Target, a DinB family protein: MTVYSGTFASTPDATAVDLKDPLAEAREKLRQAARLPFHAHQPHSWQTSFRQLVADARIDVRRHIWTAALPDSPLNEVENREPRLLSKVGVQREEHESFAARADELVDEASAPGEVDIWKMIELGEKAILLEMALARHHNRLMQLVYETTLRDLGEAG

Starting design, an 86-residue minibinder: MTKEEAIEKIKELMDLIDEAVEKVDNGEDEFENAYKMFDYFIKIRKTAKKVMDKASEDAKKEILDFLREALKLFLEEMEKVRKKNQ

This is the structural model for those sequences.
């Protein structure tokens, strides 16, 4: 496992774009899974590729959840510094459980025995897109929480 | 719904996707219009499923081609929006 601490060195900023961001990695794999061409003639090839991508995305989702649980994570910093935002922090944590469950569902369905028909291919692609969109919204809301915490510190002077 | 009615409905939805593509390319409510394309894709899929079992092999191929094109357009436009907004 690549060490996260080297990337989040002593003072992680609220900057959203980090090439080592597990959410960004999960989202890219879900987008790639959705782009796989679906053909009625080659369901096994599609299923093998789709399964690998969503399995890798699931690992990235778990990495995000794990990183968010660290004491100095952005989410914990918001929780510690802004009691007004605790309800929104709670929503972020509830979403983590939802993401883990949805990633598990994708992997389980992509791994199911038997032939995957064209409608199942389309449905799995839709679920991958929906999860990717949920991760994007989750990220944006987290950045808003960090921004609100930063602005309050500047505005409150104390 | 007949297969002819379904194909006509799908063509209408493809026209709506084309309109949303133009709006995304022009910078008009980019995420909202990209997400509309996904909603239109879902409607195409639902319409197609209603008639696919009854359709001739030629109609099945045409319907699947519409589904592939609609999804391709959505993914391409969403990628453009993501690049602009990182």
């Amino acid at each position: 496992m690549t060490v996260y601490s080297g990337t989040f060195a002593s003072t992680p900023d609220a900057t959203a774009v980090d090439l080592k961001d597990p959410l960004a990695e999960a989202r890219e794999k879900l987008r790639q899974a959705a782009r796989l061409p679906f053909h009625a003639h080659q369901p096994h090839s599609w299923q093998t590729s789709f399964r690998q991508l969503v399995a890798d995305a699931r690992i990235d989702v778990r990495r995000h959840i794990w990183t968010a649980a660290l004491p100095d994570s952005p989410l914990n910093e918001v929780e510690n510094r802004e009691p007004r935002l605790l309800s929104k922090v709670g929503v972020q944590r509830e979403e983590h459980e939802s993401f883990a469950a949805r990633a598990d569902e994708l992997v389980d369905e992509a791994s199911a025995p038997g032939e995957v028909d064209i409608w199942k291919m389309i449905e799995l692609g839709e679920k991958a897109i929906l999860l990717e969109m949920a991760l994007a919204r989750h990220h944006n809301r987290l950045m808003q929480l960090v921004y609100e915490t930063t602005l309050r510190d500047l505005g409150e002077a104390g | 719904m007949t297969k002819e009615e379904a194909i006509e409905k799908i063509k209408e939805l493809m026209d709506l996707i084309d309109e949303a593509v133009e709006k995304v390319d022009n910078g008009e409510d980019e995420f909202e219009n990209a997400y509309k394309m996904f909603d239109y894709f879902i409607k195409i899929r639902k319409t197609a499923k209603k008639v696919m079992d009854k359709a001739s092999e030629d109609a099945k191929k045409e319907i699947l081609d519409f589904l592939r094109e609609a999804l391709k357009l959505f993914l391409e436009e969403m990628e453009k929006v993501r690049k602009k907004n990182q």

The site centred on a helical stretch of the target, where Trp119, Ile122, Ile129, Leu130 and Met133 offered nonpolar surface around the acidic Glu126. Beside it lay a second target helix bearing Arg31, Ala34 and Arg35, followed by a loop carrying Phe38. Binder helix 2 covered the first region, and helix 3 mainly the second. Every statement about binding here rests on a predicted score for the interface, and the structures too were computed, not measured.

Each step changed the template, meaning the best binder so far. The first combined p.Lys49Leu with p.Leu71Pro and was far inferior by the score. Binder Lys49 had rested against target Trp119, and Leu71 against target Phe38, but the variant could not be placed reliably. Proline lacks a backbone NH and may have disrupted helix 3, although the two changes were not separated.

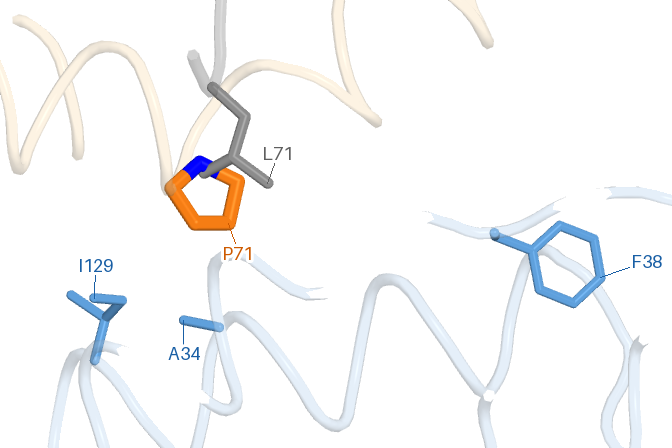
The p.Leu71Pro change, with the old side chain gray, the new one orange, and target Ala34, Phe38 and Ile129 blue. In every panel, a dashed line is a polar contact in that particular model; the text goes by what most predictions agree on, which may be fewer bonds.

Next, p.Phe74Leu proved far inferior to the template. The ring of binder Phe74, on helix 3, had touched target Ile129. Leucine is also nonpolar but smaller and differently shaped, so it perhaps fitted these surroundings poorly; no dependable model of the complex was available to check.

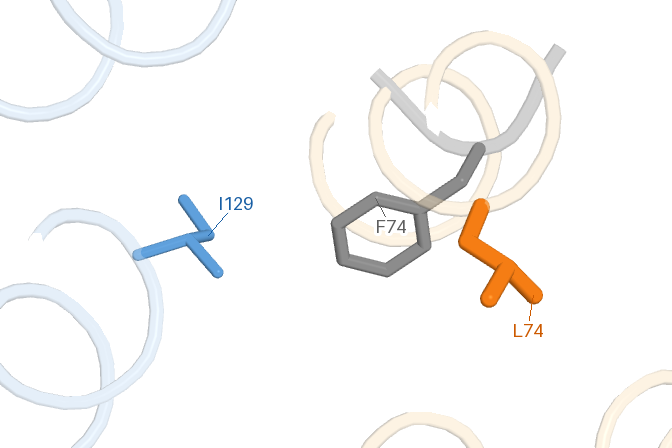
The p.Phe74Leu change beside target Ile129.

With p.Arg45Met, on helix 2, the design was far inferior by the score. Binder Arg45 had lain along target Trp119 and Ile122 while forming a salt bridge with Glu126. Methionine can mimic the nonpolar stem but not the charge, so losing that pairing was a plausible cause, though the variant's placement was uncertain.

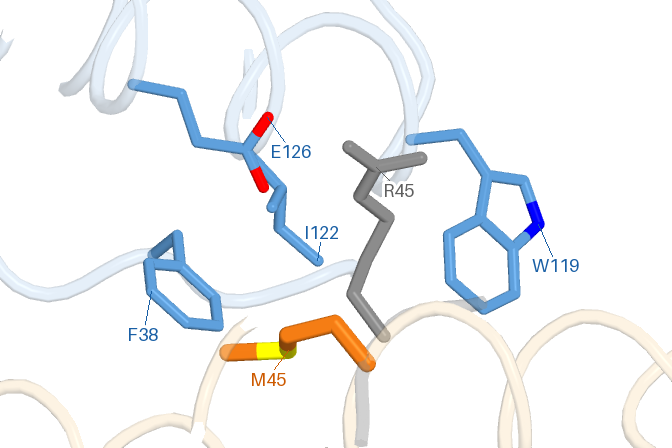
The p.Arg45Met variant laid onto the earlier pose, with target Trp119, Ile122 and Glu126.

The change p.Met52Tyr was far superior by the score and became the template. Both side chains met target Trp119 from helix 2, but an aromatic ring probably matched the broad indole better. Farther along the same helix, binder Phe31 gained contacts with target Ala136, Arg137 and Asn140, suggesting that the whole helix had settled more fully.

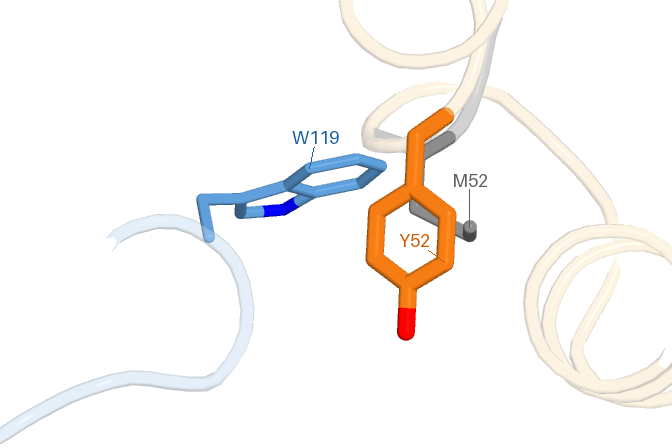
The p.Met52Tyr change next to target Trp119.

On helix 3, p.Leu71Lys gave a superior design and was carried forward. In the template, binder Leu71 had only grazed target Ala34, Phe38 and Ile129. Lysine donated a hydrogen bond to the backbone of target Ala34, near the end of a helix, where exposed carbonyls tend to welcome a positive group. That apparently outweighed a lost contact between binder Phe41 and target Glu126.

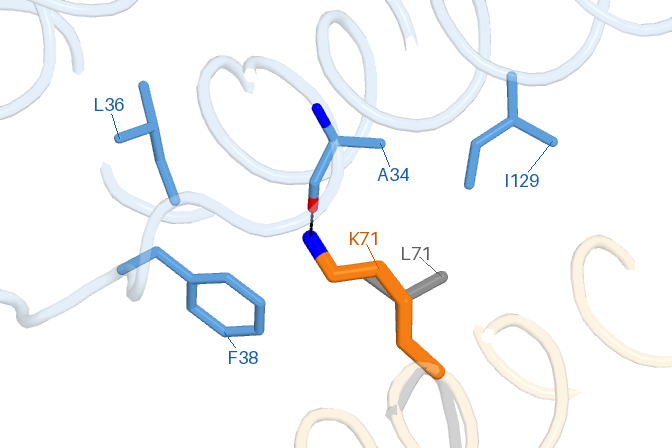
The p.Leu71Lys change among target Ala34, Leu36, Phe38 and Ile129.

The score rated p.Leu64Glu far inferior. This helix 3 position still touched target Ile118, but now set a carboxylate against a nonpolar side chain, probably at a cost in hydration. Although binder Leu67 reached target Ile122, binder Phe31 lost target Ala136 and Arg137, and Arg45 lost a salt bridge that the template made to target Glu123.

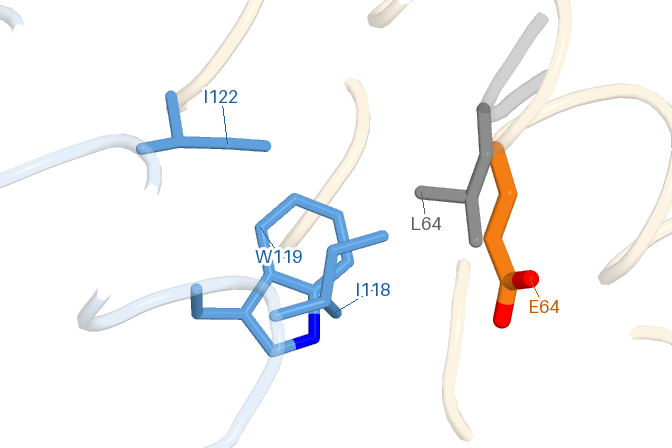
The p.Leu64Glu change with target Ile118, Trp119 and Ile122.

Reversing a charge with p.Arg68Glu left the score about level, and the template stood. Either residue on helix 3 lay against target Phe38 and hydrogen-bonded to its backbone. Glutamate also touched target Pro37, and binder Lys71 added a bond to the backbone of target Leu36. The charge at position 68 seemed to matter little.

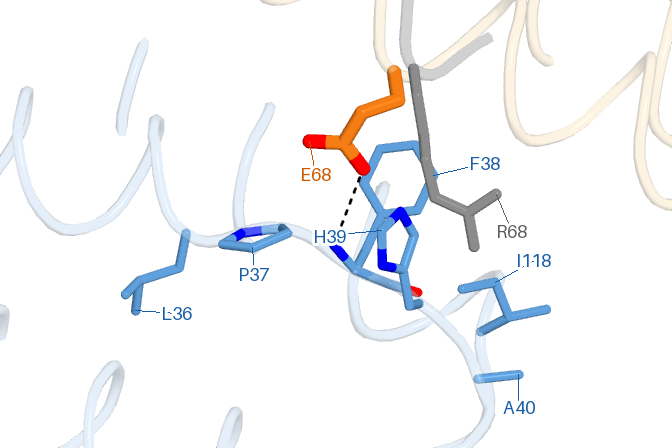
The p.Arg68Glu change near target Leu36, Pro37 and Phe38.

Together, p.Phe38Tyr and p.Arg82Trp were far inferior by the score. On binder helix 2, Tyr38 kept the old ring's contacts with target Glu126, Ile129 and Leu130. On helix 3, Trp82 gave up contact with target Arg31, traded a salt bridge to target Glu132 for a hydrogen bond, and leaned on Glu132 and Ala136. Binder Arg45 and Lys49 both lost salt bridges to target Glu123. Either a poorly accommodated hydroxyl or the bulky indole could have been responsible.

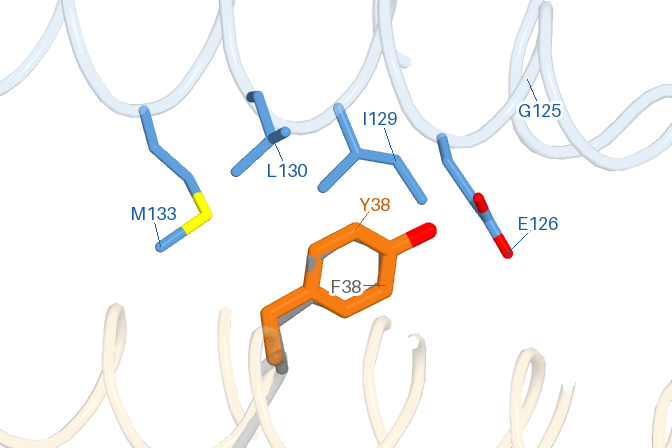
The p.Phe38Tyr change facing target Glu126, Ile129, Leu130 and Met133.

The following step paired p.Phe38Val with p.Ile42Tyr, both on helix 2, and came out far inferior. Binder Val38 kept target Leu130 and reached Met133 but left Glu126 and Ile129, while Tyr42 touched target Glu126 as isoleucine had. Binder Phe41 and Arg45 gained packing, but the bridges to target Glu123 disappeared, as did the contact of binder Phe74 with target Met133. Tyrosine may have been too large here, but it was not tested alone.

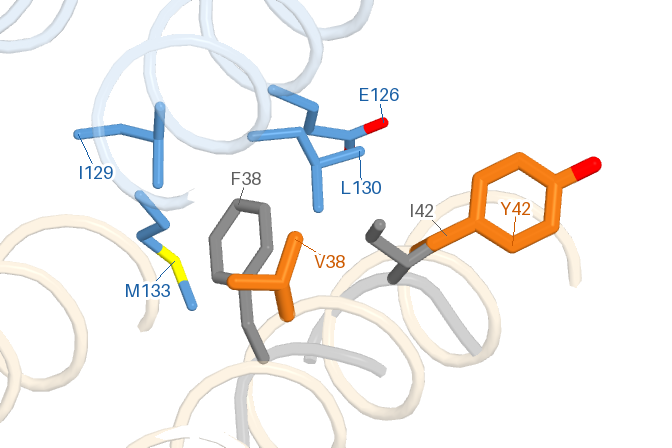
The p.Phe38Val and p.Ile42Tyr changes with target Glu126, Ile129, Leu130 and Met133.

A variant carrying p.Lys23Ala and p.Ile42Lys was inferior by the score. Position 23, on helix 1, made no lasting target contact either way, whereas Lys42 gave up isoleucine's contact with target Glu126 despite its complementary charge. Binder Phe41 and Lys71 gained contacts, but binder Tyr35 lost a hydrogen bond to the backbone of target Ala134, and the Glu123 bridges went too. Location made position 42 the likelier cause.

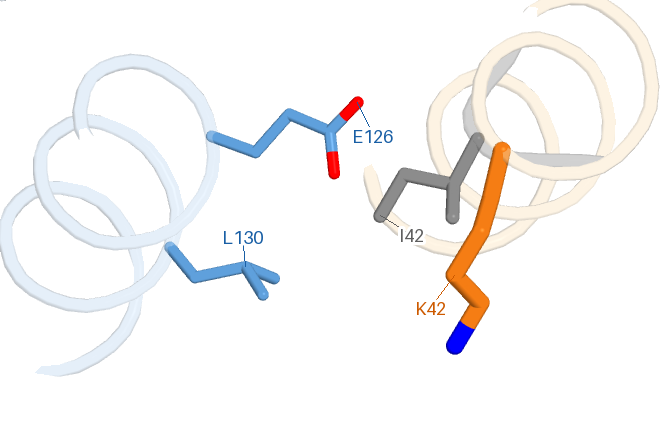
The p.Ile42Lys change beside target Glu126 and Leu130.

Then came p.Lys71Glu, which was far inferior. A carboxylate cannot donate a hydrogen bond to a carbonyl, and Glu71 merely brushed target Ala34, Phe38 and Ile129. Binder Arg68 also lost its bond to the backbone of target Phe38, and the Glu123 bridges broke. The results for leucine, lysine and glutamate together suggested that this spot preferred a positive donor.

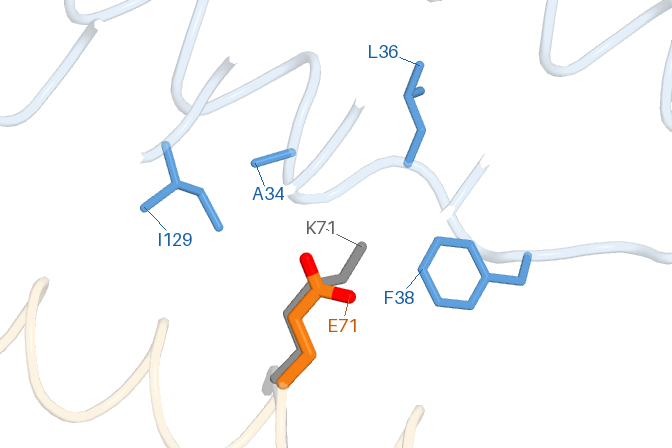
The p.Lys71Glu change among target Ala34, Leu36, Phe38 and Ile129.

The score was essentially unmoved by p.Arg82Glu, which was not retained. Binder Arg82 had paired with target Glu132 while sitting near the like charges of target Arg27 and Arg31. Glutamate bridged to both arginines but faced Glu132. In this mixed patch, each charge presumably brought attraction and repulsion in a similar balance.

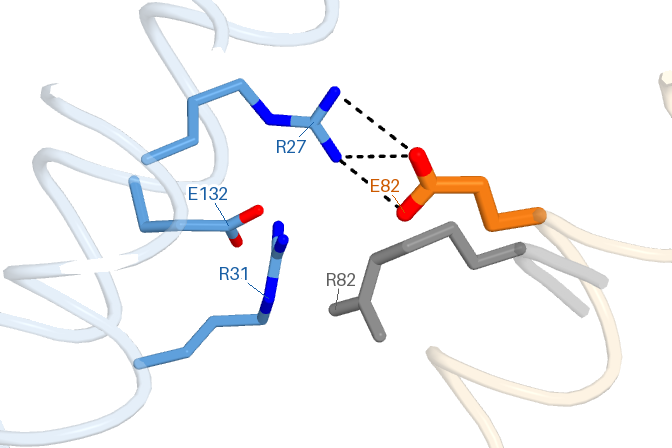
The p.Arg82Glu change with target Arg27, Arg31 and Glu132.

Combining p.Phe38Val with p.Phe74Ile was superior by the score, and both entered the template. Binder Val38 again exchanged target Glu126 and Ile129 for Met133, and Ile74 only skimmed target Ile129, where the ring had covered Ile129 and Met133. Meanwhile binder Phe41 gained target Ile122 and Glu126, and Arg45 pressed against Glu126. Shrinking both residues may have let helix 2 sit closer, though neither change could be credited alone. The Glu123 bridges were lost here as well, so their absence was a weak explanation for earlier setbacks.

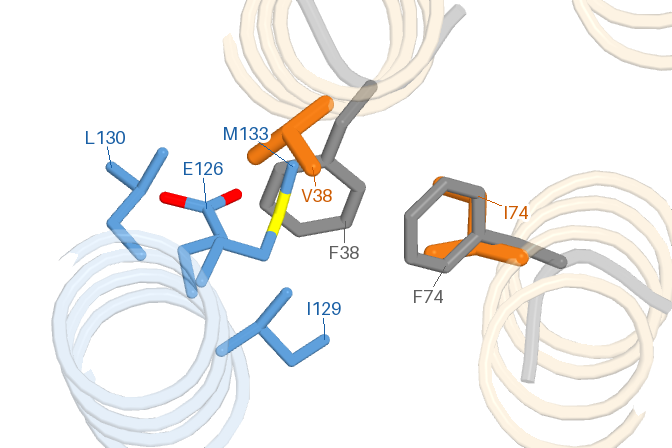
The p.Phe38Val and p.Phe74Ile changes facing target Glu126, Ile129, Leu130 and Met133.

Trimming helix 2 with p.Ile42Val gave a comparable score, so the template stayed. Valine preserved the contact with target Glu126, and binder Ala34 picked up target Met133. Isoleucine's extra carbon appeared dispensable.

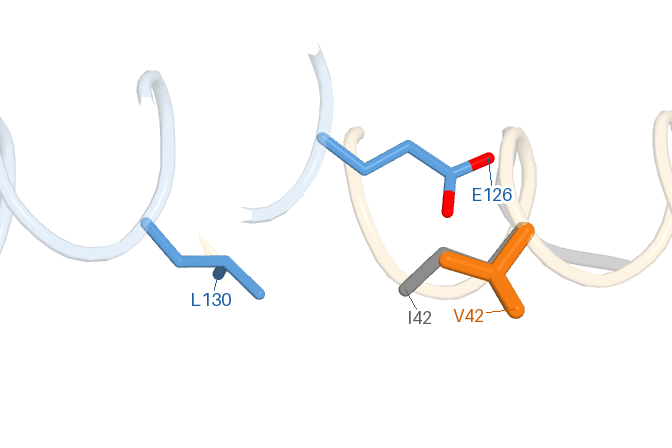
The p.Ile42Val change near target Glu126 and Leu130.

The pair p.Phe31Trp and p.Leu64Tyr roughly tied with the template and was not adopted. Binder Trp31 kept target Ala136 and Arg137 but lost Asn140. Binder Tyr64 kept target Ile118 and added both packing and a backbone hydrogen bond with target Phe38, while binder Leu67 reached target Ile122. The larger rings may have been neutral, or their effects may have cancelled.

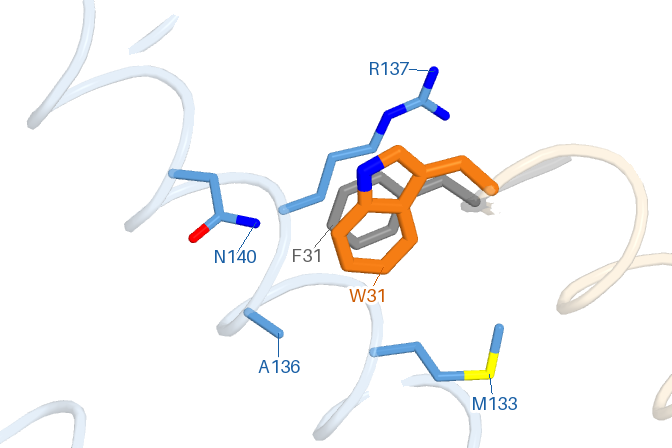
The p.Phe31Trp change with target Met133, Ala136, Arg137 and Asn140.

The best design overall carried p.Phe38Val, p.Met52Tyr, p.Leu71Lys and p.Phe74Ile. It was far superior to the start by the score, and its interface was predicted with confidence.

Final sequence: MTKEEAIEKIKELMDLIDEAVEKVDNGEDEFENAYKMVDYFIKIRKTAKKVYDKASEDAKKEILDFLREAKKLILEEMEKVRKKNQ

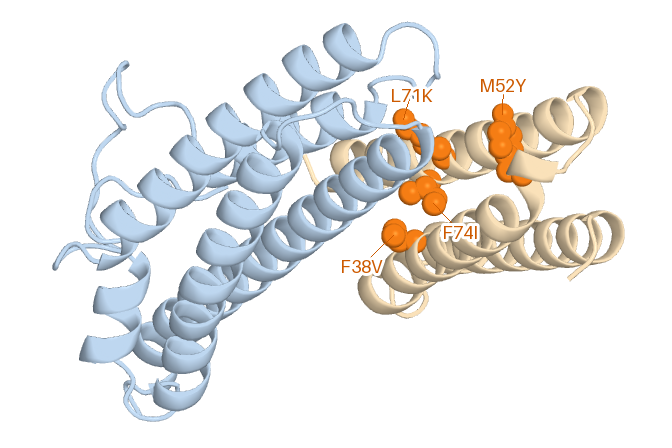
The whole final complex, with the target pale blue, the binder pale orange, and side chains that differ from the start as orange spheres.

On binder helix 2, the predictions favored an aromatic residue at 52 against target Trp119, arginine at 45 paired with target Glu126, and a compact branched side chain at 42. Binder Phe31, Tyr35 and Phe41 extended the contact along the target helix. On helix 3, they favored a positive hydrogen-bond donor at 71 for the backbone around target Ala34, and an uncharged, largely nonpolar residue at 64 against target Ile118. Positions 68 and 82 accepted either charge.

Valine at binder position 38 and isoleucine at 74 were favored as a pair, whereas the variants that shrank only one of those rings fared badly. The predictions also argued against glutamate at 64 or 71 and against removing the charge at 45. Less certainly, because these changes came with others, they disfavored proline within helix 3, tyrosine or lysine at 42, and added bulk at 38 and 82 together.